The starting design is a helical minibinder of 69 residues, modelled against a SnoaL-like domain-containing protein. All structures and outcomes described here are computed, so each verdict reflects a prediction about the interface and not a measured affinity.

Target sequence: MTRTDLHSDALPSTVRGFLAAGTVHDADTASSFLTADVVVVDQDETFRGRDEVHAFLRDAGSEFEYTTEQTGARRVDDDHWVVTLRLEGTFPGGVAELDYRFTLRAGLIAELVIANHEA

Starting design: MSEEEREIIRKIAEVIEYLAKVEEKKRRFGEDEEIDRFLKAQIRFLSRILDQLIRQLIEARRRREEEAQ

Co-folded model of the target and the binder:
């Protein structure tokens, strides 16, 4: 089962909390799960520190209404997790599938890399 | 062209049209740092959706061409 999909309750509580806050567009709560020196990478852009990451979480796709469903998860090791998300809603195109690649440090999110899901 | 390909192309056109409007707003109003940051965030979000649709189209076309051989 290494690198196979996991149920959401197998994820670290920090990752689950971060994703839940993101689903309801609560950037303040989502930011509480991050290290002070967090790094988020989205495509060719890098956001560093809680202030930049908070603005990223607040603004990304914020003009649209959509649902977020976890469709997969895998543990690389205790500090590295990949969660697959399906977004569906009012944005043009209507659907997207993303991988959120988390690096944890001391139980908080130190790095998040957002990538297209490739089956 | 398959029905799947036509649907993907319609979605691509919709995203491109929306992106063009956002890019124009950014060129016209992006001197305001808050507006620029907000519009860049929307462009980034939509660009990812466009990338996925293009990959889906390439794959759908490949499948159709293989079935025709």
């Amino acid at each position: 089962m290494t690198r196979t999909d996991l149920h959401s309750d197998a994820l670290p509580s920090t990752v689950r909390g971060f994703l839940a806050a993101g689903t309801v567009h609560d950037a303040d709560t989502a930011s509480s799960f991050l290290t002070a020196d967090v790094v988020v990478v989205d495509q060719d852009e890098t956001f560093r520190g809680r202030d930049e990451v908070h603005a990223f979480l607040r603004d990304a796709g914020s003009e649209f209404e959509y649902t977020t469903e976890q469709t997969g998860a895998r543990r690389v090791d205790d500090d590295h997790w990949v969660v697959t998300l399906r977004l569906e809603g009012t944005f043009p195109g209507g659907v997207a599938e993303l991988d959120y690649r988390f690096t944890l440090r001391a139980g908080l999110i130190a790095e998040l890399v957002i990538a297209n899901h490739e089956a | 062209m398959s029905e799947e390909e036509r649907e993907i192309i319609r979605k691509i056109a919709e995203v491109i049209e929306y992106l063009a409007k956002v890019e124009e707003k950014k060129r016209r109003f992006g001197e305001d740092e808050e507006i620029d940051r907000f519009l860049k965030a929307q462009i980034r979000f939509l660009s990812r959706i466009l990338d996925q649709l293009i990959r889906q189209l390439i794959e759908a076309r490949r499948r159709r061409e293989e079935e025709a051989q």

The binder's second helix supplies most of the interface. Its F45 sits among target G61, F64, Y66, L87 and F91, with binder L46 and I49 extending this nonpolar patch. On one side, binder F38, A41 and Q42 meet the target stretch from D59 to E63. On the other, binder R44, R48 and Q52 reach the target's strands through salt bridges and hydrogen bonds. The first helix contributes K11, V15 and Y18, which lie against the target loops bearing E63, F64, P92 and G93.

Each mutant is built on and compared with the template, meaning the best design so far, which is initially the starting design.

## Mutant 1: R48S

R48S, in the second helix, is predicted to impair binding. The arginine forms a salt bridge with target D42, lies against Q43, L98, I114 and A115, and hydrogen-bonds to N116 and the I114 backbone. Serine retains bonding only to target N116, apparently being too short to reach the other partners.

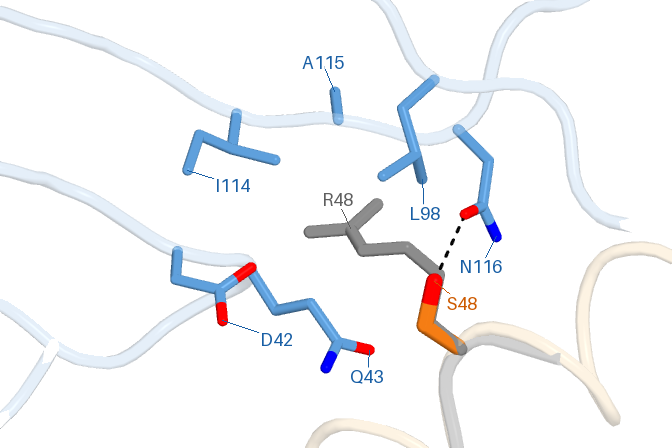
R48S is shown with the old side chain in gray, the new one in orange, and target D42, Q43, L98, I114, A115 and N116 in blue. In every panel, a dashed line is a polar contact in that particular model; a bond that most other predictions lack is treated as absent in the text.

## Mutant 2: E14W

In the first helix, E14W is predicted to diminish binding. Glutamate only grazes target P92 and G93, whereas tryptophan rests against both and against F91. The added contact brings no benefit, and the contacts do not explain the decline.

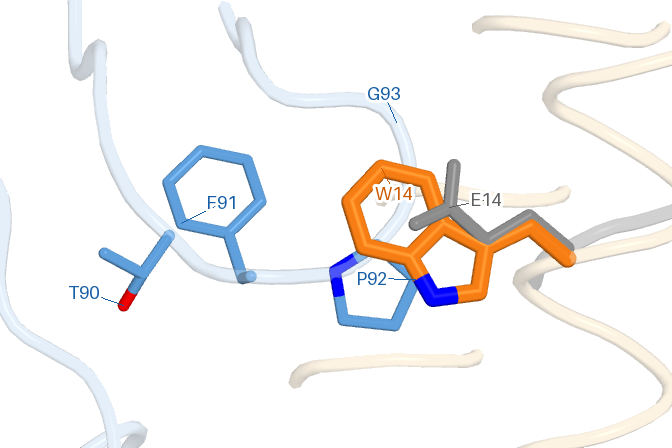
E14W is shown beside target T90, F91, P92 and G93.

## Mutant 3: Q42Y+F45I

Together, Q42Y+F45I are predicted to impair binding severely. In the template, Q42 hydrogen-bonds to the target backbone at D59 and G61, while binder F45 occupies the largely aromatic pocket nearby. The mutant cannot be placed reliably, so its contacts are unknown, and either substitution could be responsible.

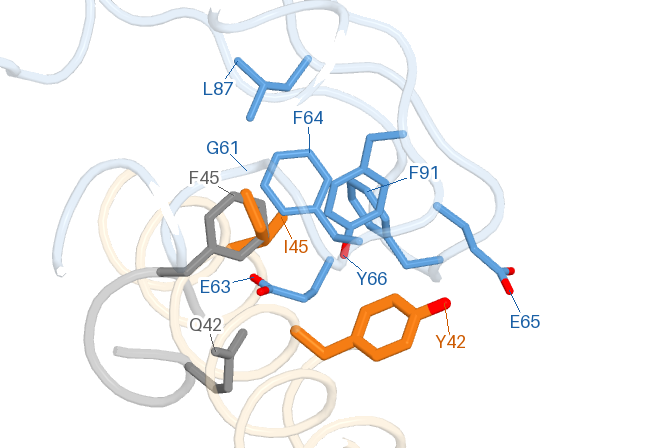
Q42Y+F45I is drawn with target residues including G61, E63, F64, Y66, L87 and F91.

## Mutant 4: F45H

F45H alone is predicted to diminish binding sharply. No dependable pose emerges. Histidine keeps a flat ring but is smaller and more polar than phenylalanine, which probably makes it a poor partner for target F64, L87 and F91.

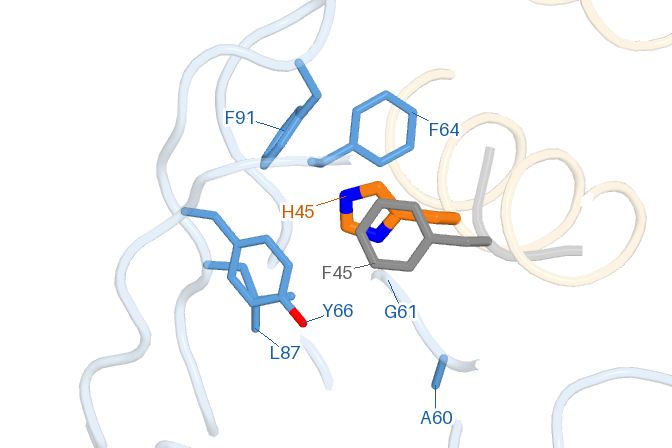
F45H appears among target A60, G61, F64, Y66, L87 and F91.

## Mutant 5: Q42E+F45R

The pair Q42E+F45R is predicted to impair binding greatly, and the binder's placement becomes uncertain. Glutamate lacks the amide with which glutamine can donate hydrogen bonds to the target backbone, and arginine would bring charge into a nonpolar pocket. Both are plausible costs, but this mutant cannot separate them.

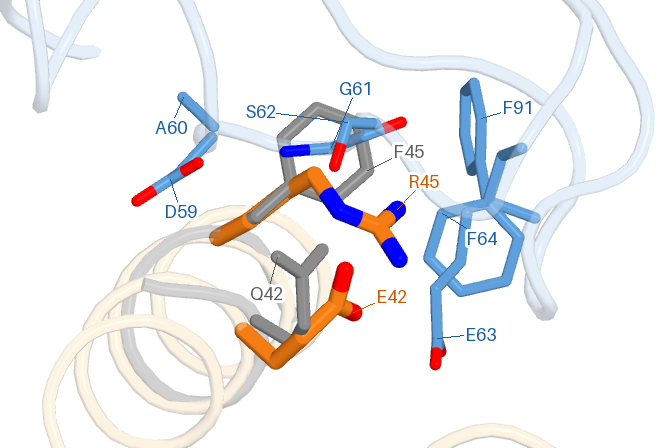
Q42E+F45R is overlaid on the template's pose, beside target D59 through F64 and F91.

## Mutant 6: F38R

The second-helix substitution F38R is predicted to diminish binding. Phenylalanine lies against target D59 and E63, and arginine trades this packing for a salt bridge with E63. Meanwhile, binder Y18 loses its hydrogen bond to target E63, and binder Q42 loses its bonds to the target backbone at D59 and G61. The new charge pair seems to disturb a more valuable network.

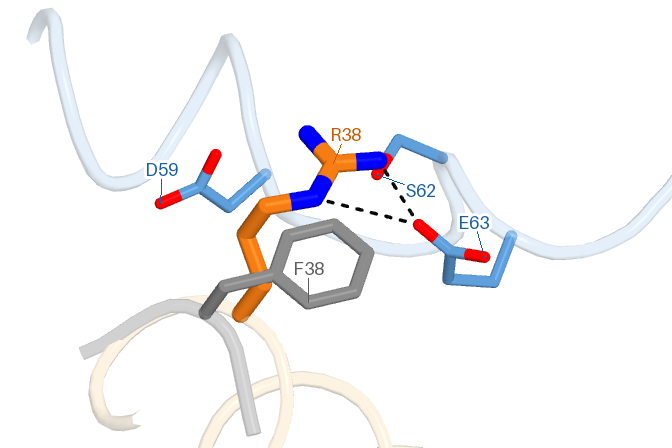
F38R is shown with target D59, S62 and E63.

## Mutant 7: L46W

L46W is predicted to impair binding markedly. Leucine fits against target F64 and P92, directly beside binder F45. The much larger tryptophan may crowd this junction, although the mutant yields no reliable pose in which to check that inference.

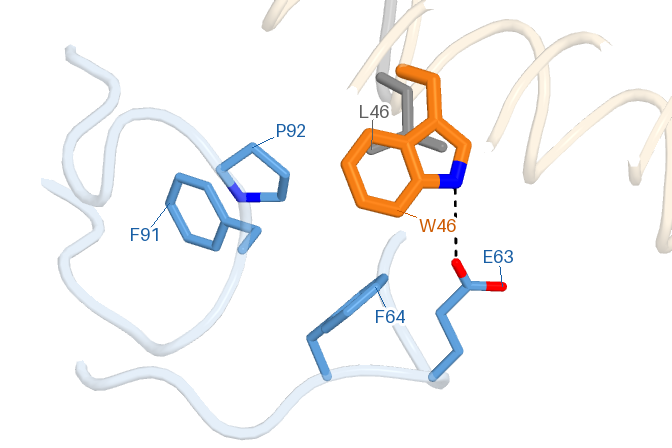
L46W is drawn beside target E63, F64, F91 and P92.

## Mutant 8: F45A

Shortening the side chain with F45A is predicted to diminish binding greatly. The modelled complex is too uncertain to give new contacts. A methyl group would presumably leave empty most of the space that the ring fills between target G61, F64, Y66, L87 and F91.

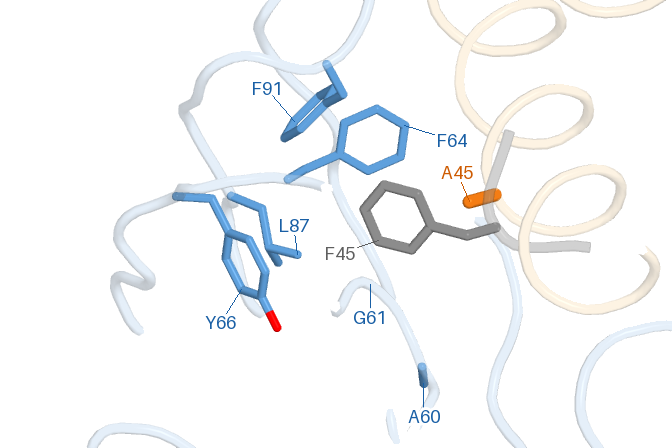
F45A is shown among target A60, G61, F64, Y66, L87 and F91.

## Mutant 9: Q52I

Farther along the second helix, Q52I is predicted to impair binding. Glutamine hydrogen-bonds to target N116 and the E97 backbone. Isoleucine still touches target A96 and N116, but its side chain cannot make these bonds. Binder Q42 and R44 also lose hydrogen bonds to the target, suggesting that Q52 helps to seat the helix as a whole.

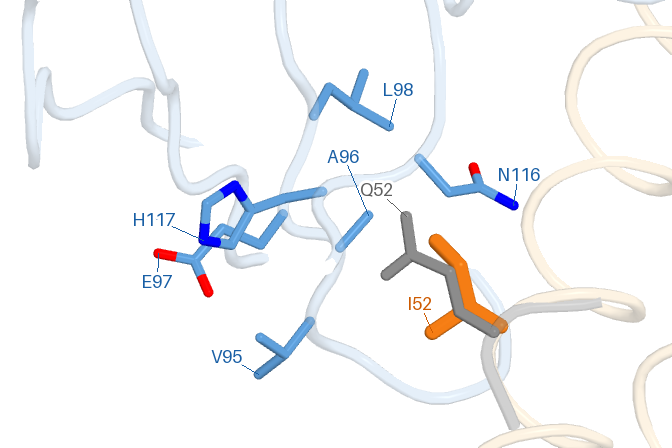
Q52I appears with target V95 through L98, N116 and H117.

## Mutant 10: F45Y

F45Y is predicted to diminish binding severely, leaving no trustworthy pose. Tyrosine differs from phenylalanine only by a hydroxyl, so the target pocket around F64, Y66, L87 and F91 may lack either the room or a bonding partner for that group.

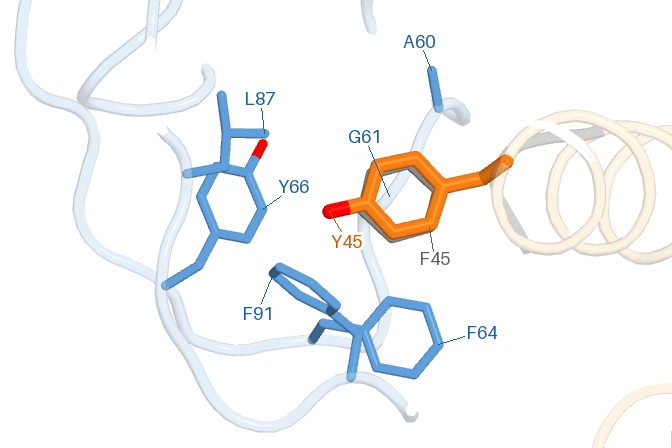
F45Y is drawn among target A60, G61, F64, Y66, L87 and F91.

## Mutant 11: E14D+R55E

The combination E14D+R55E is predicted to improve binding. Binder position 14 stays peripheral, with aspartate just brushing target P92. Binder R55 gives up a salt bridge with target E118, and the glutamate replacing it scarcely reaches target N116. These contacts do not account for the gain, and neither substitution can be credited alone. Both are carried forward in the new template.

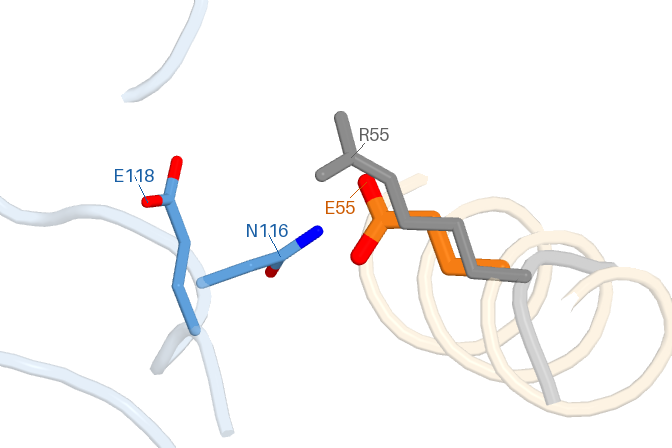
R55E is shown with target N116 and E118.

## Mutant 12: R48S

On the new template, R48S is again predicted to impair binding. Serine bonds to target N116 but forfeits the D42 salt bridge, the I114 backbone bond and the surrounding packing. Binder Q42 also loses its bonds to the target backbone at G61 and S62. Arginine's reach appears to matter in both backgrounds.

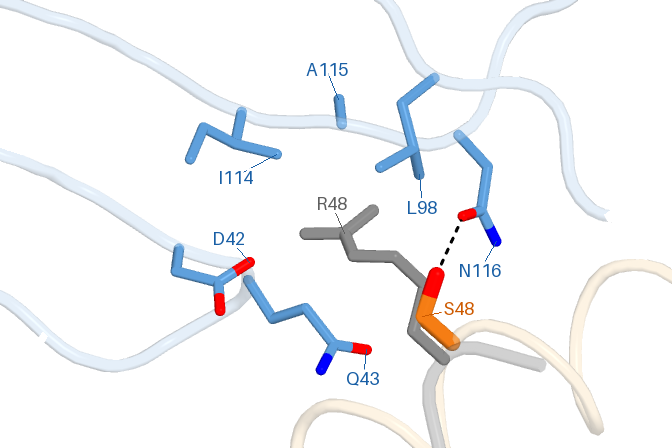
R48S is drawn with target D42, Q43, L98, I114, A115 and N116.

## Mutant 13: E65L

Near the binder's C-terminus, E65L is predicted to leave binding essentially unchanged. Neither side chain makes lasting contact with the target, which probably explains why exchanging a charge for a nonpolar group matters so little. The template keeps E65.

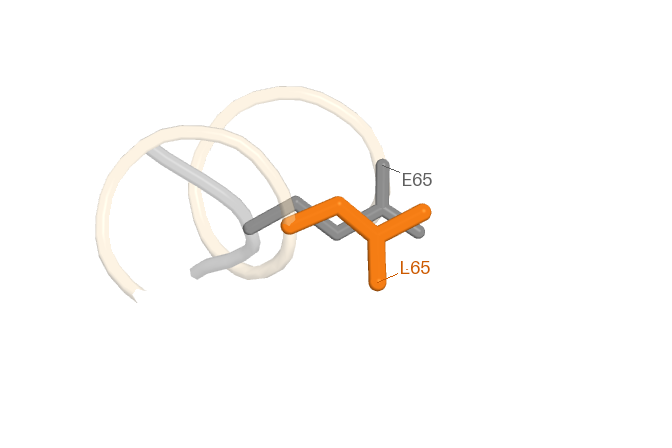
Binder substitution E65L is shown, with no target residue near enough to draw.

## Mutant 14: E55D

Predicted binding stays about the same with E55D. Both acids only skim target N116, so shortening the side chain preserves the charge and removes little contact. The template retains E55.

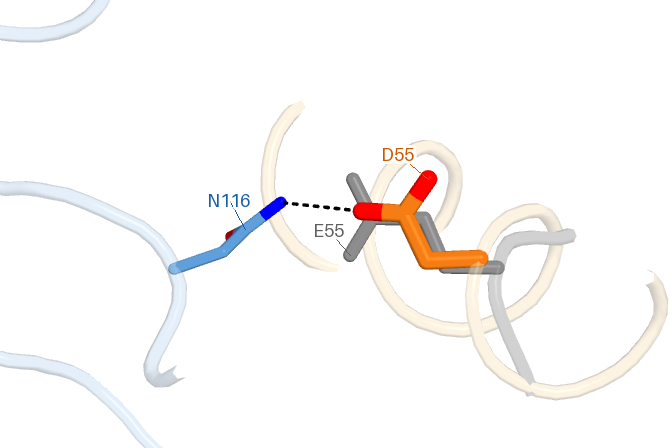
E55D appears beside target N116.

## Mutant 15: D51E+Q52I

D51E+Q52I is predicted to diminish binding sharply. The longer acid at binder position 51 gains a hydrogen bond to target N116, while isoleucine loses glutamine's bonds to N116 and the E97 backbone. Binder Q42 and R44 again lose hydrogen bonds. The decline exceeds that of Q52I alone, but the template has also changed, so the difference cannot be assigned to D51E.

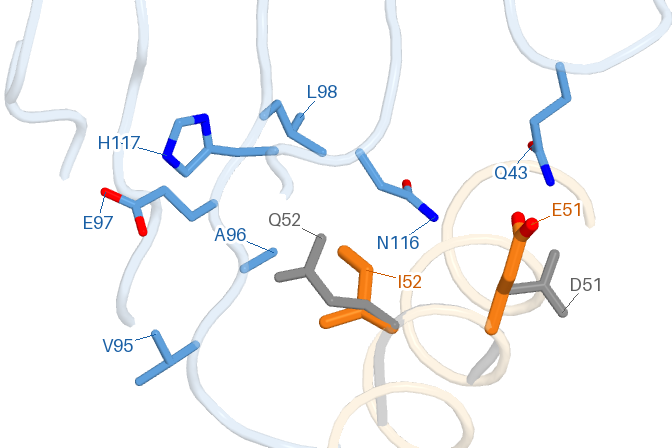
D51E+Q52I is shown with target Q43, V95 through L98, N116 and H117.

## Mutant 16: Y18F+R48M

With a substitution in each helix, Y18F+R48M is predicted to impair binding greatly. Phenylalanine still lies against target F64 and P92 but lacks the hydroxyl that bonds to E63. Methionine keeps only the packing against target L98, losing arginine's salt bridge and hydrogen bonds. Nonpolar contact alone seems insufficient, although each substitution's share is unknown.

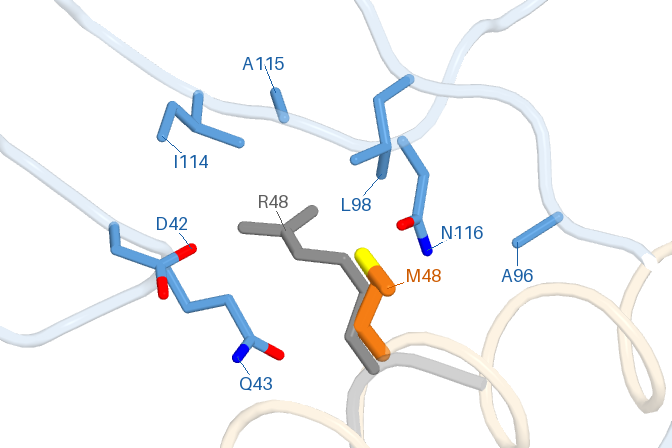
R48M is drawn with target D42, Q43, A96, L98 and I114 through N116.

## Mutant 17: F38Y

Adding a hydroxyl through F38Y is predicted to boost binding. The template's phenylalanine rests on target D59, whereas tyrosine makes only glancing contact with D59, S62 and E63. One helical turn away, however, binder Q42 gains hydrogen bonds to target S62 and the E63 backbone. The benefit may therefore be indirect, a better fit to this loop that outweighs lost packing between binder R44 and target E45. F38Y joins the template.

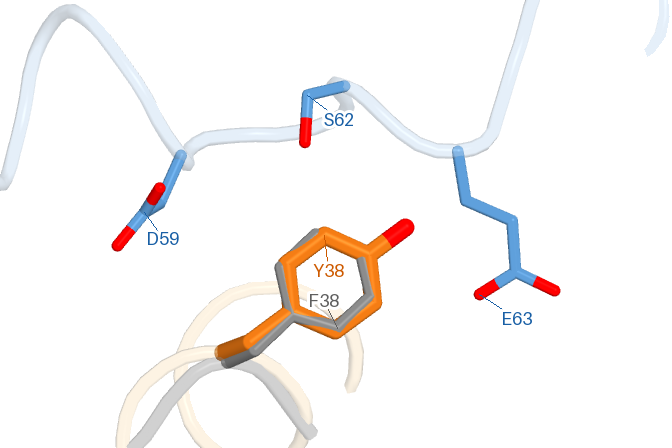
F38Y is shown beside target D59, S62 and E63.

## Mutant 18: Y38R

At the same position, Y38R is predicted to diminish binding severely. Arginine replaces tyrosine's light contacts with a salt bridge to target E63, and binder I49 gains contact with target A96. Yet binder Y18 loses its bond and packing to target E63, and binder Q42 its bond to the target D59 backbone. As with F38R, arginine appears to compete with Y18 for the same acid.

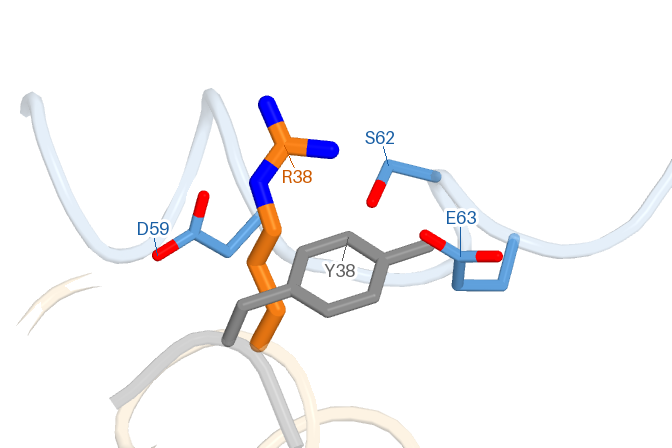
Y38R appears with target D59, S62 and E63.

## Mutant 19: Y18D+R48K

Y18D+R48K is predicted to impair binding. Aspartate keeps contact with target P92 but loses E63 and F64. Lysine preserves the salt bridge with target D42 and packing against Q43 and L98, but no longer reaches I114 or A115. Binder Y38 now hydrogen-bonds to target E63, while binder R44 loses its links to target Q43 and E45. Keeping the positive charge may limit the damage, but the substitutions are not isolated, and neither is retained.

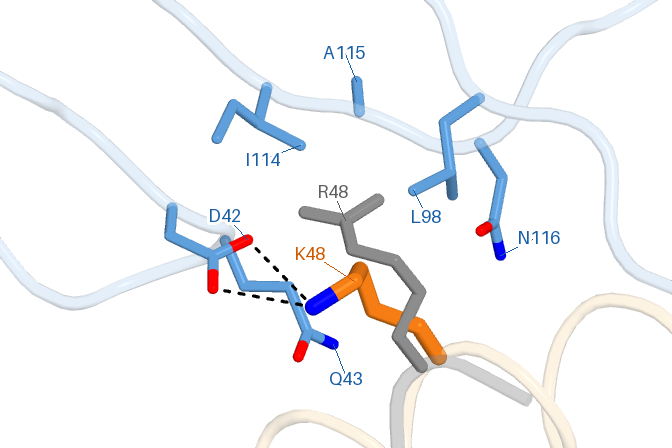
R48K is drawn with target D42, Q43, L98, I114, A115 and N116.

## The final design and the target's preferences

The best design overall is mutant 17, which carries E14D+F38Y+R55E. Together these substitutions are predicted to improve binding over the starting design, and the interface is modelled with confidence.

Final design: MSEEEREIIRKIADVIEYLAKVEEKKRRFGEDEEIDRYLKAQIRFLSRILDQLIEQLIEARRRREEEAQ

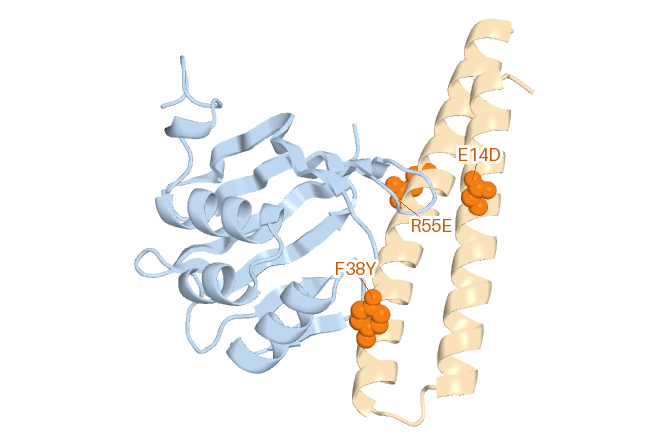
The whole final complex is shown with the target in pale blue, the binder in pale orange, and the side chains from E14D+F38Y+R55E as orange spheres.

The predictions favor a closely fitted nonpolar center, with binder F45, L46 and I49 against the target surface around F64, F91 and P92. Position 45 appears to need phenylalanine's size and nonpolar character, since alanine, histidine and even tyrosine each greatly diminish predicted binding. At position 46, leucine is strongly preferred to bulky tryptophan.

Around this center, the predictions favor side chains that combine packing with hydrogen bonding. Binder R48 spans target D42 and the strand from I114 to N116, and binder Q52 links the target E97 backbone to N116. Binder Q42 and Y18 hold the target loop around E63, although neither is tested alone. At binder position 38, tyrosine is preferred to phenylalanine, and arginine is best avoided. At the binder's periphery, D14 and E55 are favored as a pair, while aspartate at 55 and leucine at 65 are tolerated.

The predictions thus argue against altering the central ring, shortening R48 to serine or making Q52 nonpolar. They also caution against counting on extra bulk or a new salt bridge, especially where it comes at the cost of existing hydrogen bonds.